Student: The target is a DUF1795 domain-containing protein from unclassified Lachnospiraceae.

Target sequence: MEYRKKFGTYDFPDQFLEIELEDIDVALYAPPSEKTEENFSNITVSYRENPYRQMEHKIFKNAILKQLKDKEKLFVDPQLSGFGKFVGKGIPMYQFEIKESNGVVTRQCYLVGEKRHCLFQETTYEADPVMDQALENAVASFQWGE

Starting minibinder: SDENLNDEEIEEAAKKLFKKLSGLPKKQGILFVSAMLKVFAIMPLSEKNISKIKVTLRAIEIFESQ

Computed backbone of the complex, before any changes:
């Protein structure tokens, strides 16, 4: 299913529940849940303005990496890895994976634009290949709006 | 165009966030809100993002008190 936001468009599976959290400008995607079922995986999509030029995307990447290291207390004994590539029509994308000792895995995918970025953040407990694939397809299909 | 939220606006926004997620089990709601904290706390470049951090932290407190 194609999701159309003011900042851009992306494909995401329609079996997931979307919850718009307007007060903090986040779209939350969660597995369809029965009240007796527990699934902690989610993806959040957020758009933020920033002072970075798109052509200087490596400077943006290093700023994020510094923040992740400076704010490591947000995570329990984190192990950090990451990579970068270009997606869609030449959009720089940086993915950081933070594995915590309690089994939580956070994957932050930053799509870099001109003085803006879109963040797709996946949170899983242990492995969730379905959600991992949804994340990969969403960032690969992303297009900036306007 | 909201650059800052005052304490009353933060409380109201946090209660709204909690209400949207209150159909979820408490642990799941806390995990979702905690994930959002990581979204805003990494690169909190503006007062708008600082306000979102405060809203998120308050929502966690509301979830924990339930």
């Amino acid at each position: 299913m194609e999701y159309r936001k003011k900042f851009g468009t992306y494909d995401f599976p329609d079996q997931f529940l979307e919850i718009e959290l307007e007060d903090i400008d986040v779209a939350l995607y969660a597995p369809p849940s029965e009240k007796t079922e527990e699934n902690f995986s989610n993806i959040t999509v957020s758009y933020r303005e920033n002072p970075y030029r798109q052509m200087e995307h490596k400077i943006f990447k290093n700023a994020i990496l510094k923040q992740l290291k400076d704010k490591e207390k947000l995570f329990v004994d984190p192990q950090l890895s990451g990579f970068g590539k270009f997606v869609g029509k030449g959009i720089p994308m940086y993915q950081f994976e933070i594995k915590e000792s309690n089994g939580v895995v956070t994957r932050q995918c930053y799509l870099v634009g001109e003085k803006r970025h879109c963040l797709f953040q996946e949170t899983t407990y242990e492995a969730d290949p379905v959600m991992d694939q949804a994340l990969e397809n969403a960032v690969a299909s992303f297009q900036w709006g306007e | 165009s909201d650059e800052n939220l005052n304490d009353e606006e933060i409380e109201e926004a946090a209660k709204k966030l909690f209400k949207k997620l209150s159909g979820l089990p408490k642990k799941q709601g806390i995990l979702f809100v905690s994930a959002m904290l990581k979204v805003f706390a990494i690169m909190p470049l503006s007062e708008k993002n600082i306000s979102k951090i405060k809203v998120t932290l308050r929502a966690i407190e509301i979830f924990e008190s339930q």

All structures and binding outcomes here are predictions, with no experimental measurements behind them.

In the first trial, is binding lost with the binder swaps lysine 16 to leucine and leucine 21 to isoleucine?

Tutor: Yes, predicted binding declines sharply. In the binder's first helix, Lys16 rests against target Asp23, and Leu21 against target Ile19 and Leu21. The variant cannot be placed reliably, so neither swap can be singled out. The starting design remains the parent sequence.

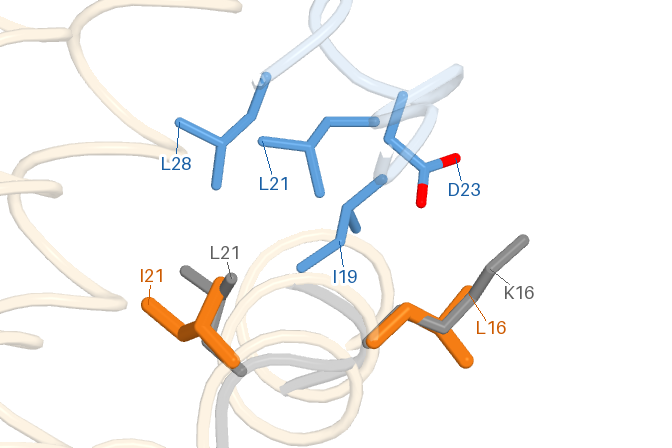
Lysine 16 to leucine and leucine 21 to isoleucine, with old side chains gray, new ones orange, and target residues, including Ile19, Leu21 and Asp23, blue. Dashes in these pictures mark polar contacts in a single prediction; the text goes by what most predictions agree on, which may be fewer bonds.

Student: True or false: changing lysine 20 to glutamate and isoleucine 42 to phenylalanine would outperform the parent sequence.

Tutor: False, it is predicted to underperform badly. Binder Lys20 has a salt bridge to target Glu22 and a hydrogen bond to the target's Glu20 backbone, while Ile42, in a binder loop, meets target Leu68. Charge repulsion or crowding by the ring could be responsible, but the variant has no dependable bound structure to check.

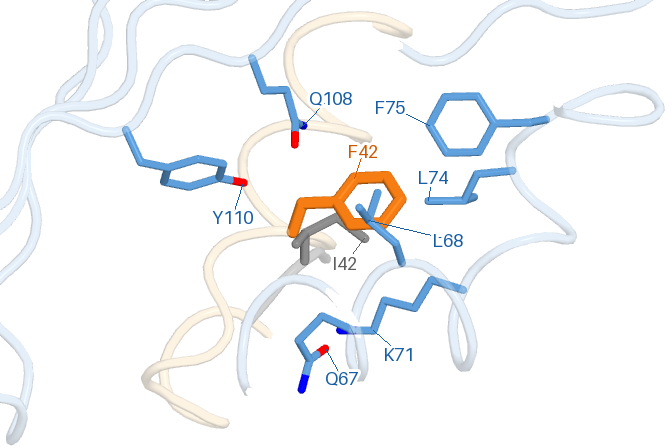
Isoleucine 42 to phenylalanine, near target Leu68, Lys71 and Phe75.

Student: How would you characterise the impact of alanine 13 to serine and alanine 35 to glutamate on the bound state?

Tutor: The modelled bound state is strongly destabilised. Binder position 13 touches target Asp23 either way. In the binder's second helix, however, Ala35 has a backbone hydrogen bond to target Gln121, which Glu35 loses while only grazing its neighbours. A long, charged side chain probably fits poorly there.

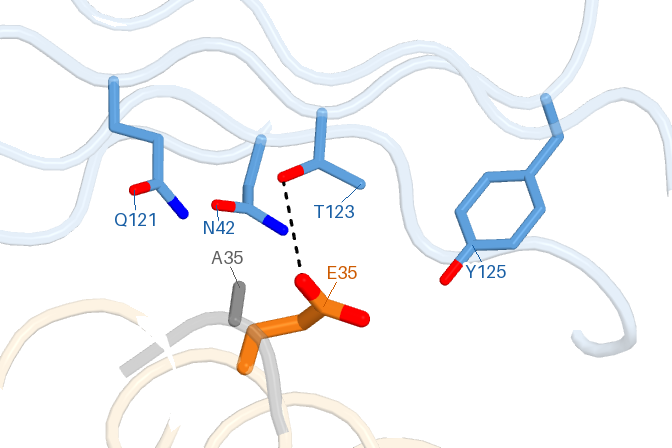
Alanine 35 to glutamate, near target Asn42, Gln121, Thr123 and Tyr125.

Student: Is binding lost with leucine 37 to isoleucine and valine 39 to tryptophan?

Tutor: Yes, computed binding falls steeply, and no trustworthy arrangement emerges. In the parent sequence, Leu37 only brushes target Leu74, whereas Val39 sits against Leu119 and Gln121 on a target strand. Tryptophan may be too bulky for that space, though this trial doesn't isolate it.

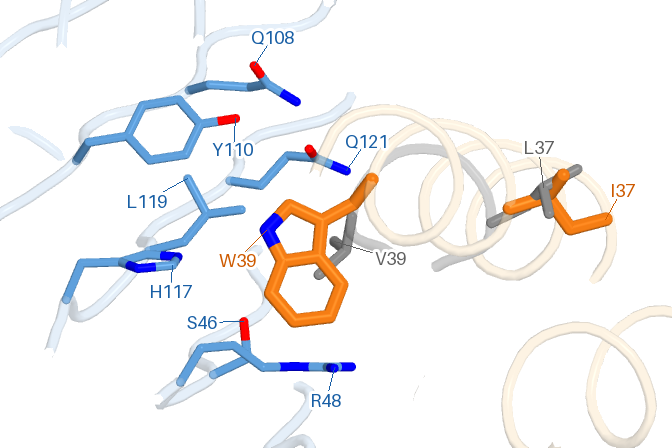
Valine 39 to tryptophan and leucine 37 to isoleucine, with target Tyr110, Leu119 and Gln121.

Student: True or false: the lysine 52 to tyrosine variant would outperform the parent sequence.

Tutor: False, the two are expected to roughly tie, so the swap isn't kept. In the binder's third helix, Lys52 touches target Ile24 and forms a salt bridge with target Asp25. Tyrosine replaces the bridge with a hydrogen bond and also reaches target Asp23, apparently an even trade.

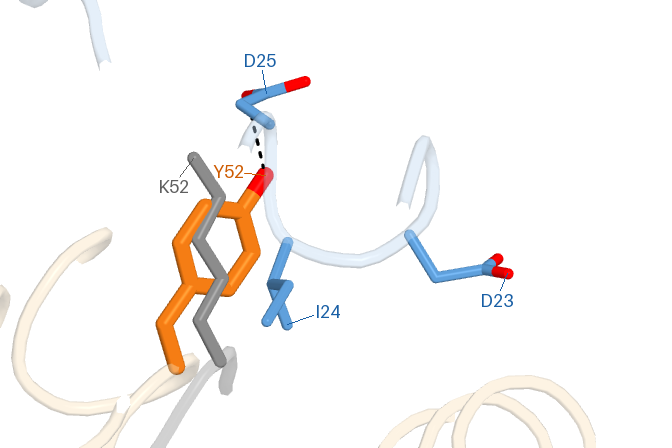
Lysine 52 to tyrosine, beside target Asp23, Ile24 and Asp25.

Student: How does isoleucine 42 to valine affect the bound state?

Tutor: It is predicted to be destabilised, so isoleucine stays. Valine still meets target Leu68 and adds target Phe75, so the contacts alone don't explain the decline. With one carbon fewer, it may fill this hydrophobic spot less well.

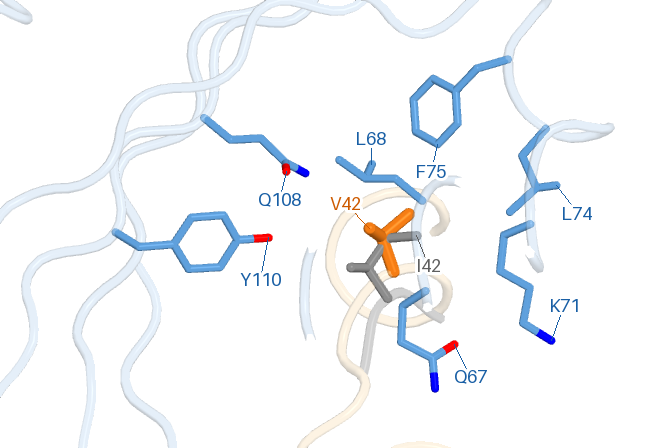
Isoleucine 42 to valine, near target Leu68 and Phe75.

Student: Is binding lost with serine 34 to lysine and leucine 45 to aspartate?

Tutor: No, predicted binding improves, and both swaps enter the parent sequence. In the binder's loop, Leu45 leans on target Pro51, whereas Asp45 makes a backbone hydrogen bond to target Arg48. A negative charge plausibly suits that arginine's surroundings. Binder Leu37 and Met43 also gain contacts with target Leu74 and Leu119, respectively. Position 34 has no steady partner before or after, but the credit belongs to the pair.

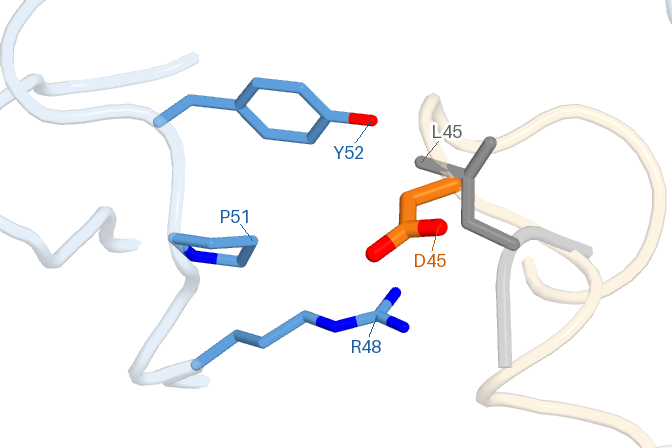
Leucine 45 to aspartate near target Arg48 and Pro51, with the old binder overlaid on the new pose.

Student: True or false: changing lysine 27 to isoleucine and methionine 43 to valine would beat this parent sequence.

Tutor: False, they come out about level in the predictions, and neither swap is kept. Binder Ile27 reaches target Phe40, where lysine has no lasting contact. Binder Val43 stays against target Arg48 but trades target Leu119 for Tyr110. Some first-helix contacts disappear, perhaps offsetting any gain.

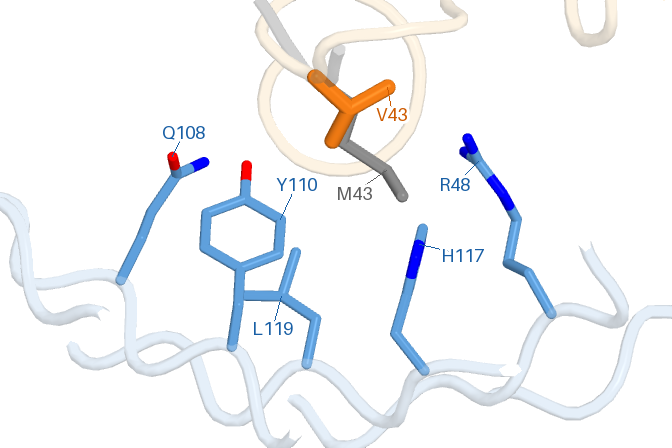
Methionine 43 to valine, near target Arg48, Tyr110 and Leu119.

Student: How would you characterise the impact of lysine 38 to alanine and valine 55 to isoleucine?

Tutor: The computed bound state is stabilised, and both swaps carry forward. Binder position 38 gives up target Leu74 and a salt bridge to target Glu100, keeps target Phe75, and gains a backbone hydrogen bond to target Gln108. Binder position 55 leaves target Ile24. The binder shifts, bringing its Leu24 onto target Tyr29 and its Pro25 onto target Phe40. The small alanine may let the second helix settle closer, although either swap could drive the shift.

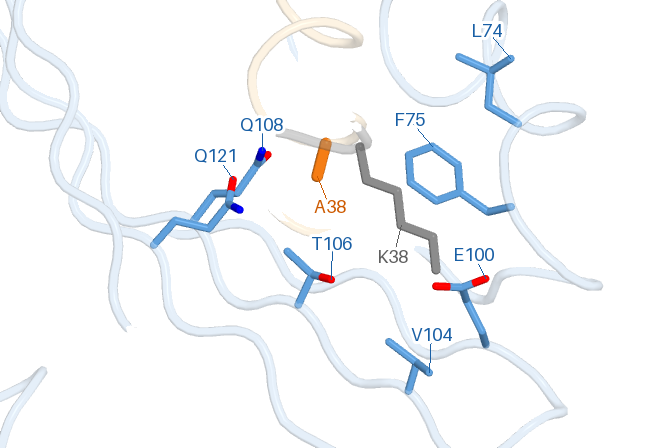
Lysine 38 to alanine, near target Phe75, Glu100 and Gln108.

Student: Is binding lost with isoleucine 42 to valine in this new parent sequence?

Tutor: No, this time predicted binding is roughly preserved, though isoleucine stays. Binder Ile42 now touches target Leu68, Gln108 and Tyr110, and valine exchanges Gln108 for target Ile64. The earlier penalty for this swap seems to depend on how the binder sits.

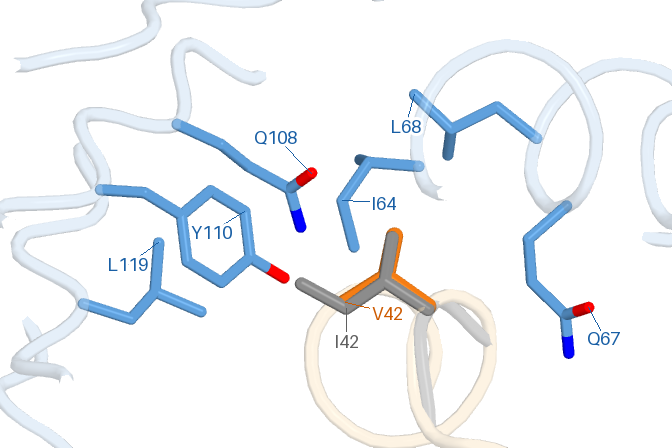
Isoleucine 42 to valine, near target Ile64, Leu68 and Tyr110.

Student: True or false: alanine 35 to proline with proline 44 to isoleucine would outperform the parent sequence.

Tutor: False, it is expected to fall far short. Binder Ala35 lies against target Thr123 and hydrogen bonds through its backbone to target Gln121. Proline loses both, and may distort the helix. Binder position 44 makes only glancing contact either way. The binder moves, losing its Leu24 and Pro25 contacts.

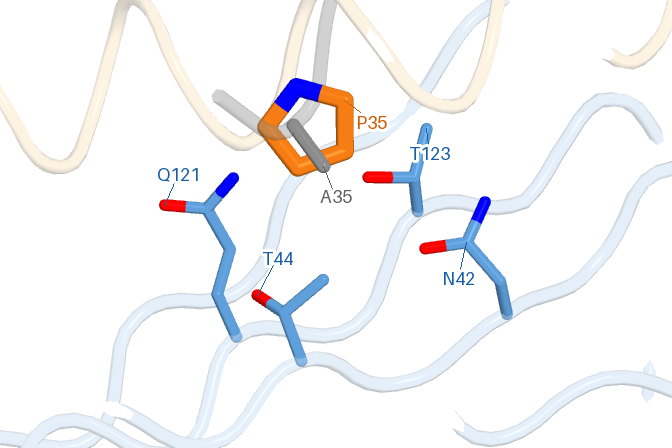
Alanine 35 to proline, near target Thr44, Gln121 and Thr123.

Student: What do leucine 21 to valine and alanine 35 to glutamate do to the bound state?

Tutor: It is greatly destabilised in the prediction, with no reliable placement left. The swaps alter binder Leu21, which touches the target's own Leu21, and the alanine facing target Gln121 and Thr123. Every replacement of Ala35 so far fares badly, suggesting a need for a small, helix-friendly residue, though each comes with a second swap.

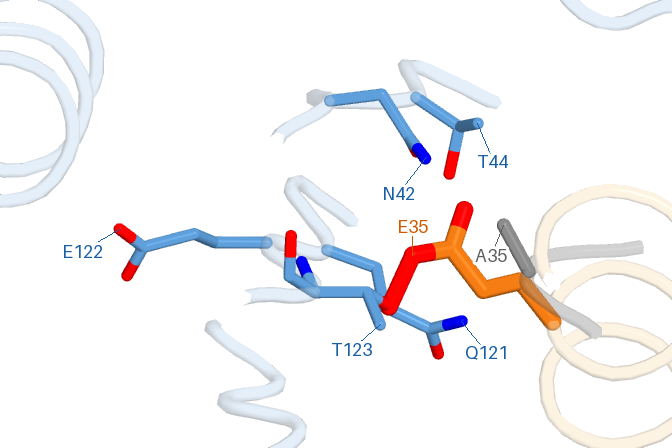
Alanine 35 to glutamate, near target Asn42, Gln121 and Thr123.

Student: Is binding lost with methionine 43 to aspartate?

Tutor: No, predicted binding is gained, and the swap joins the parent sequence. Binder Met43 lies against target Arg48 and has a backbone hydrogen bond to target Gln67. Aspartate instead forms a salt bridge with that arginine. This swap comes alone, so it earns the credit, and charge pairing is the likely reason. Nearby contacts adjust too, with binder Phe40 reaching target Ile24.

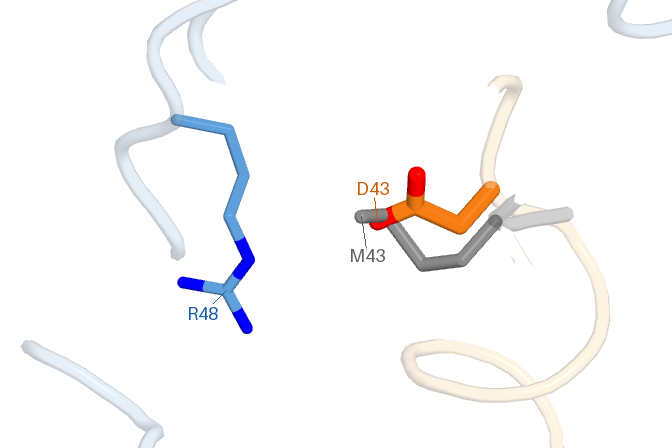
Methionine 43 to aspartate, beside target Arg48.

Student: True or false: proline 25 to alanine with glutamine 28 to asparagine would outperform the parent sequence.

Tutor: False, it is predicted to underperform by a wide margin. Binder Pro25 and Gln28 both rest on target Phe40, and Gln28 also on target Tyr29. In the shifted complex, alanine merely skims Phe40, while asparagine hydrogen bonds to the backbone of target Glu38. That bond seemingly cannot make up for the lost aromatic contacts.

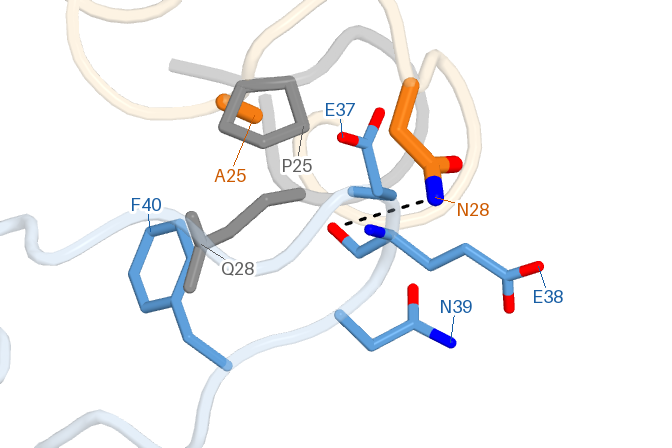
Proline 25 to alanine and glutamine 28 to asparagine near target Glu38 and Phe40, with the old binder overlaid on the new pose.

Student: How would you characterise the impact of leucine 31 to phenylalanine and isoleucine 42 to glutamate?

Tutor: The modelled bound state is severely destabilised, and the binder shifts. Its Leu31 nestles among target Phe40, Val104, Thr123, Thr124 and Tyr125, of which phenylalanine retains only Phe40 and Thr123. Its Ile42 fits against target residues including Leu68 and Phe75, whereas glutamate makes just a backbone hydrogen bond to target Gln67. An oversized ring and a charge in a greasy site could both contribute.

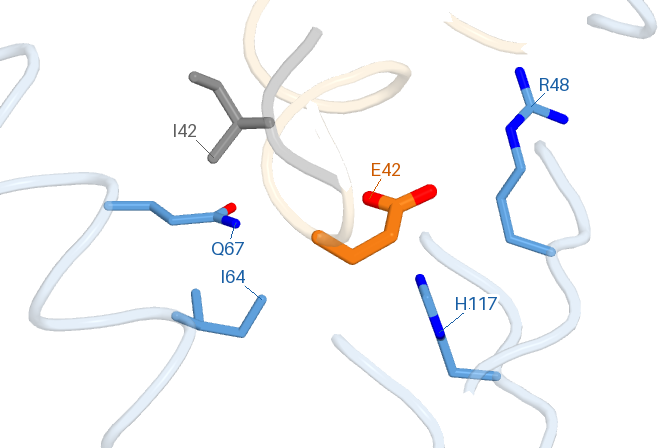
Isoleucine 42 to glutamate near target Ile64 and Gln67, with the old binder overlaid on the new pose.

Student: Is binding lost with lysine 20 to glutamate and serine 46 to lysine?

Tutor: Yes, predicted binding drops a long way. Binder Lys20 touches target Ile19 and hydrogen bonds to the target's Glu20 backbone, while glutamate, in a shifted complex, meets only target Leu21. Binder Ser46 hydrogen bonds to target Gln67 and Lys71, while lysine puts a positive charge near Lys71 instead. Lost hydrogen bonds and repulsion probably both matter.

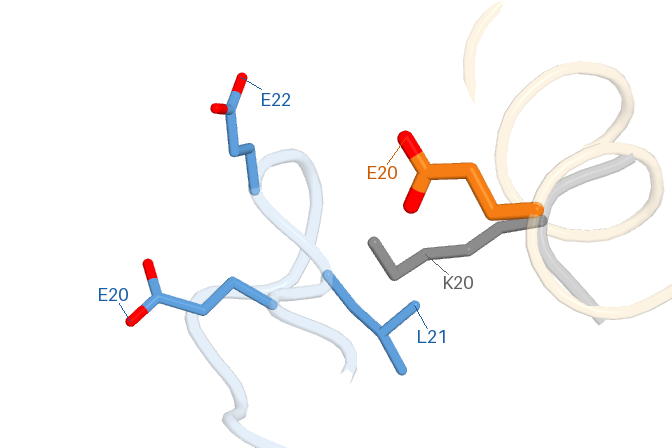
Lysine 20 to glutamate near target Glu20, Leu21 and Glu22, with the old binder overlaid on the new pose.

Student: Which design comes out best overall?

Tutor: The one carrying serine 34 to lysine, lysine 38 to alanine, methionine 43 to aspartate, leucine 45 to aspartate and valine 55 to isoleucine. It is predicted to bind far better than the start, with a confidently modelled interface.

Final sequence: SDENLNDEEIEEAAKKLFKKLSGLPKKQGILFVKAMLAVFAIDPDSEKNISKIKITLRAIEIFESQ

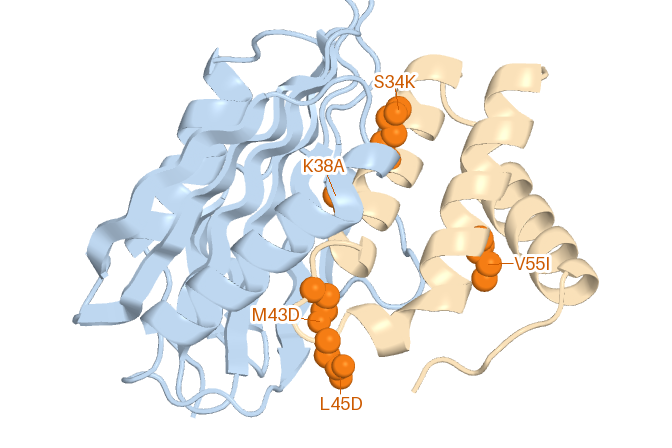
The final complex, with the target pale blue, the binder pale orange, and side chains that differ from the start as orange spheres.

Student: What does this target want from a binder?

Tutor: The predictions favor a second helix lying close against the target's strands. Small residues suit binder positions 35 and 38, whose backbones hydrogen bond to target Gln121 and Gln108. Hydrophobic residues surround them: binder Leu31 by target Phe40 and Tyr125, binder Phe32 by target Ile19 and Tyr29, and binder Val39 by target Leu119. Binder Pro25 and Gln28 help cover target Phe40.

In the loop after that helix, they favor a branched hydrophobic residue at 42, with isoleucine safer than valine, and aspartate at 43 facing target Arg48, the only gain traced to a single swap. Aspartate at 45 is favored as part of a pair. At the edges, binder Lys20 and Ser46 supply hydrogen bonds.

They disfavor glutamate at binder positions 20, 35 and 42, proline at 35, aromatic rings at 31, 39 and 42, and lysine at 46. Those warnings all come from paired swaps, so each is an inference about where bulk, charge or a strained helix would spoil the fit.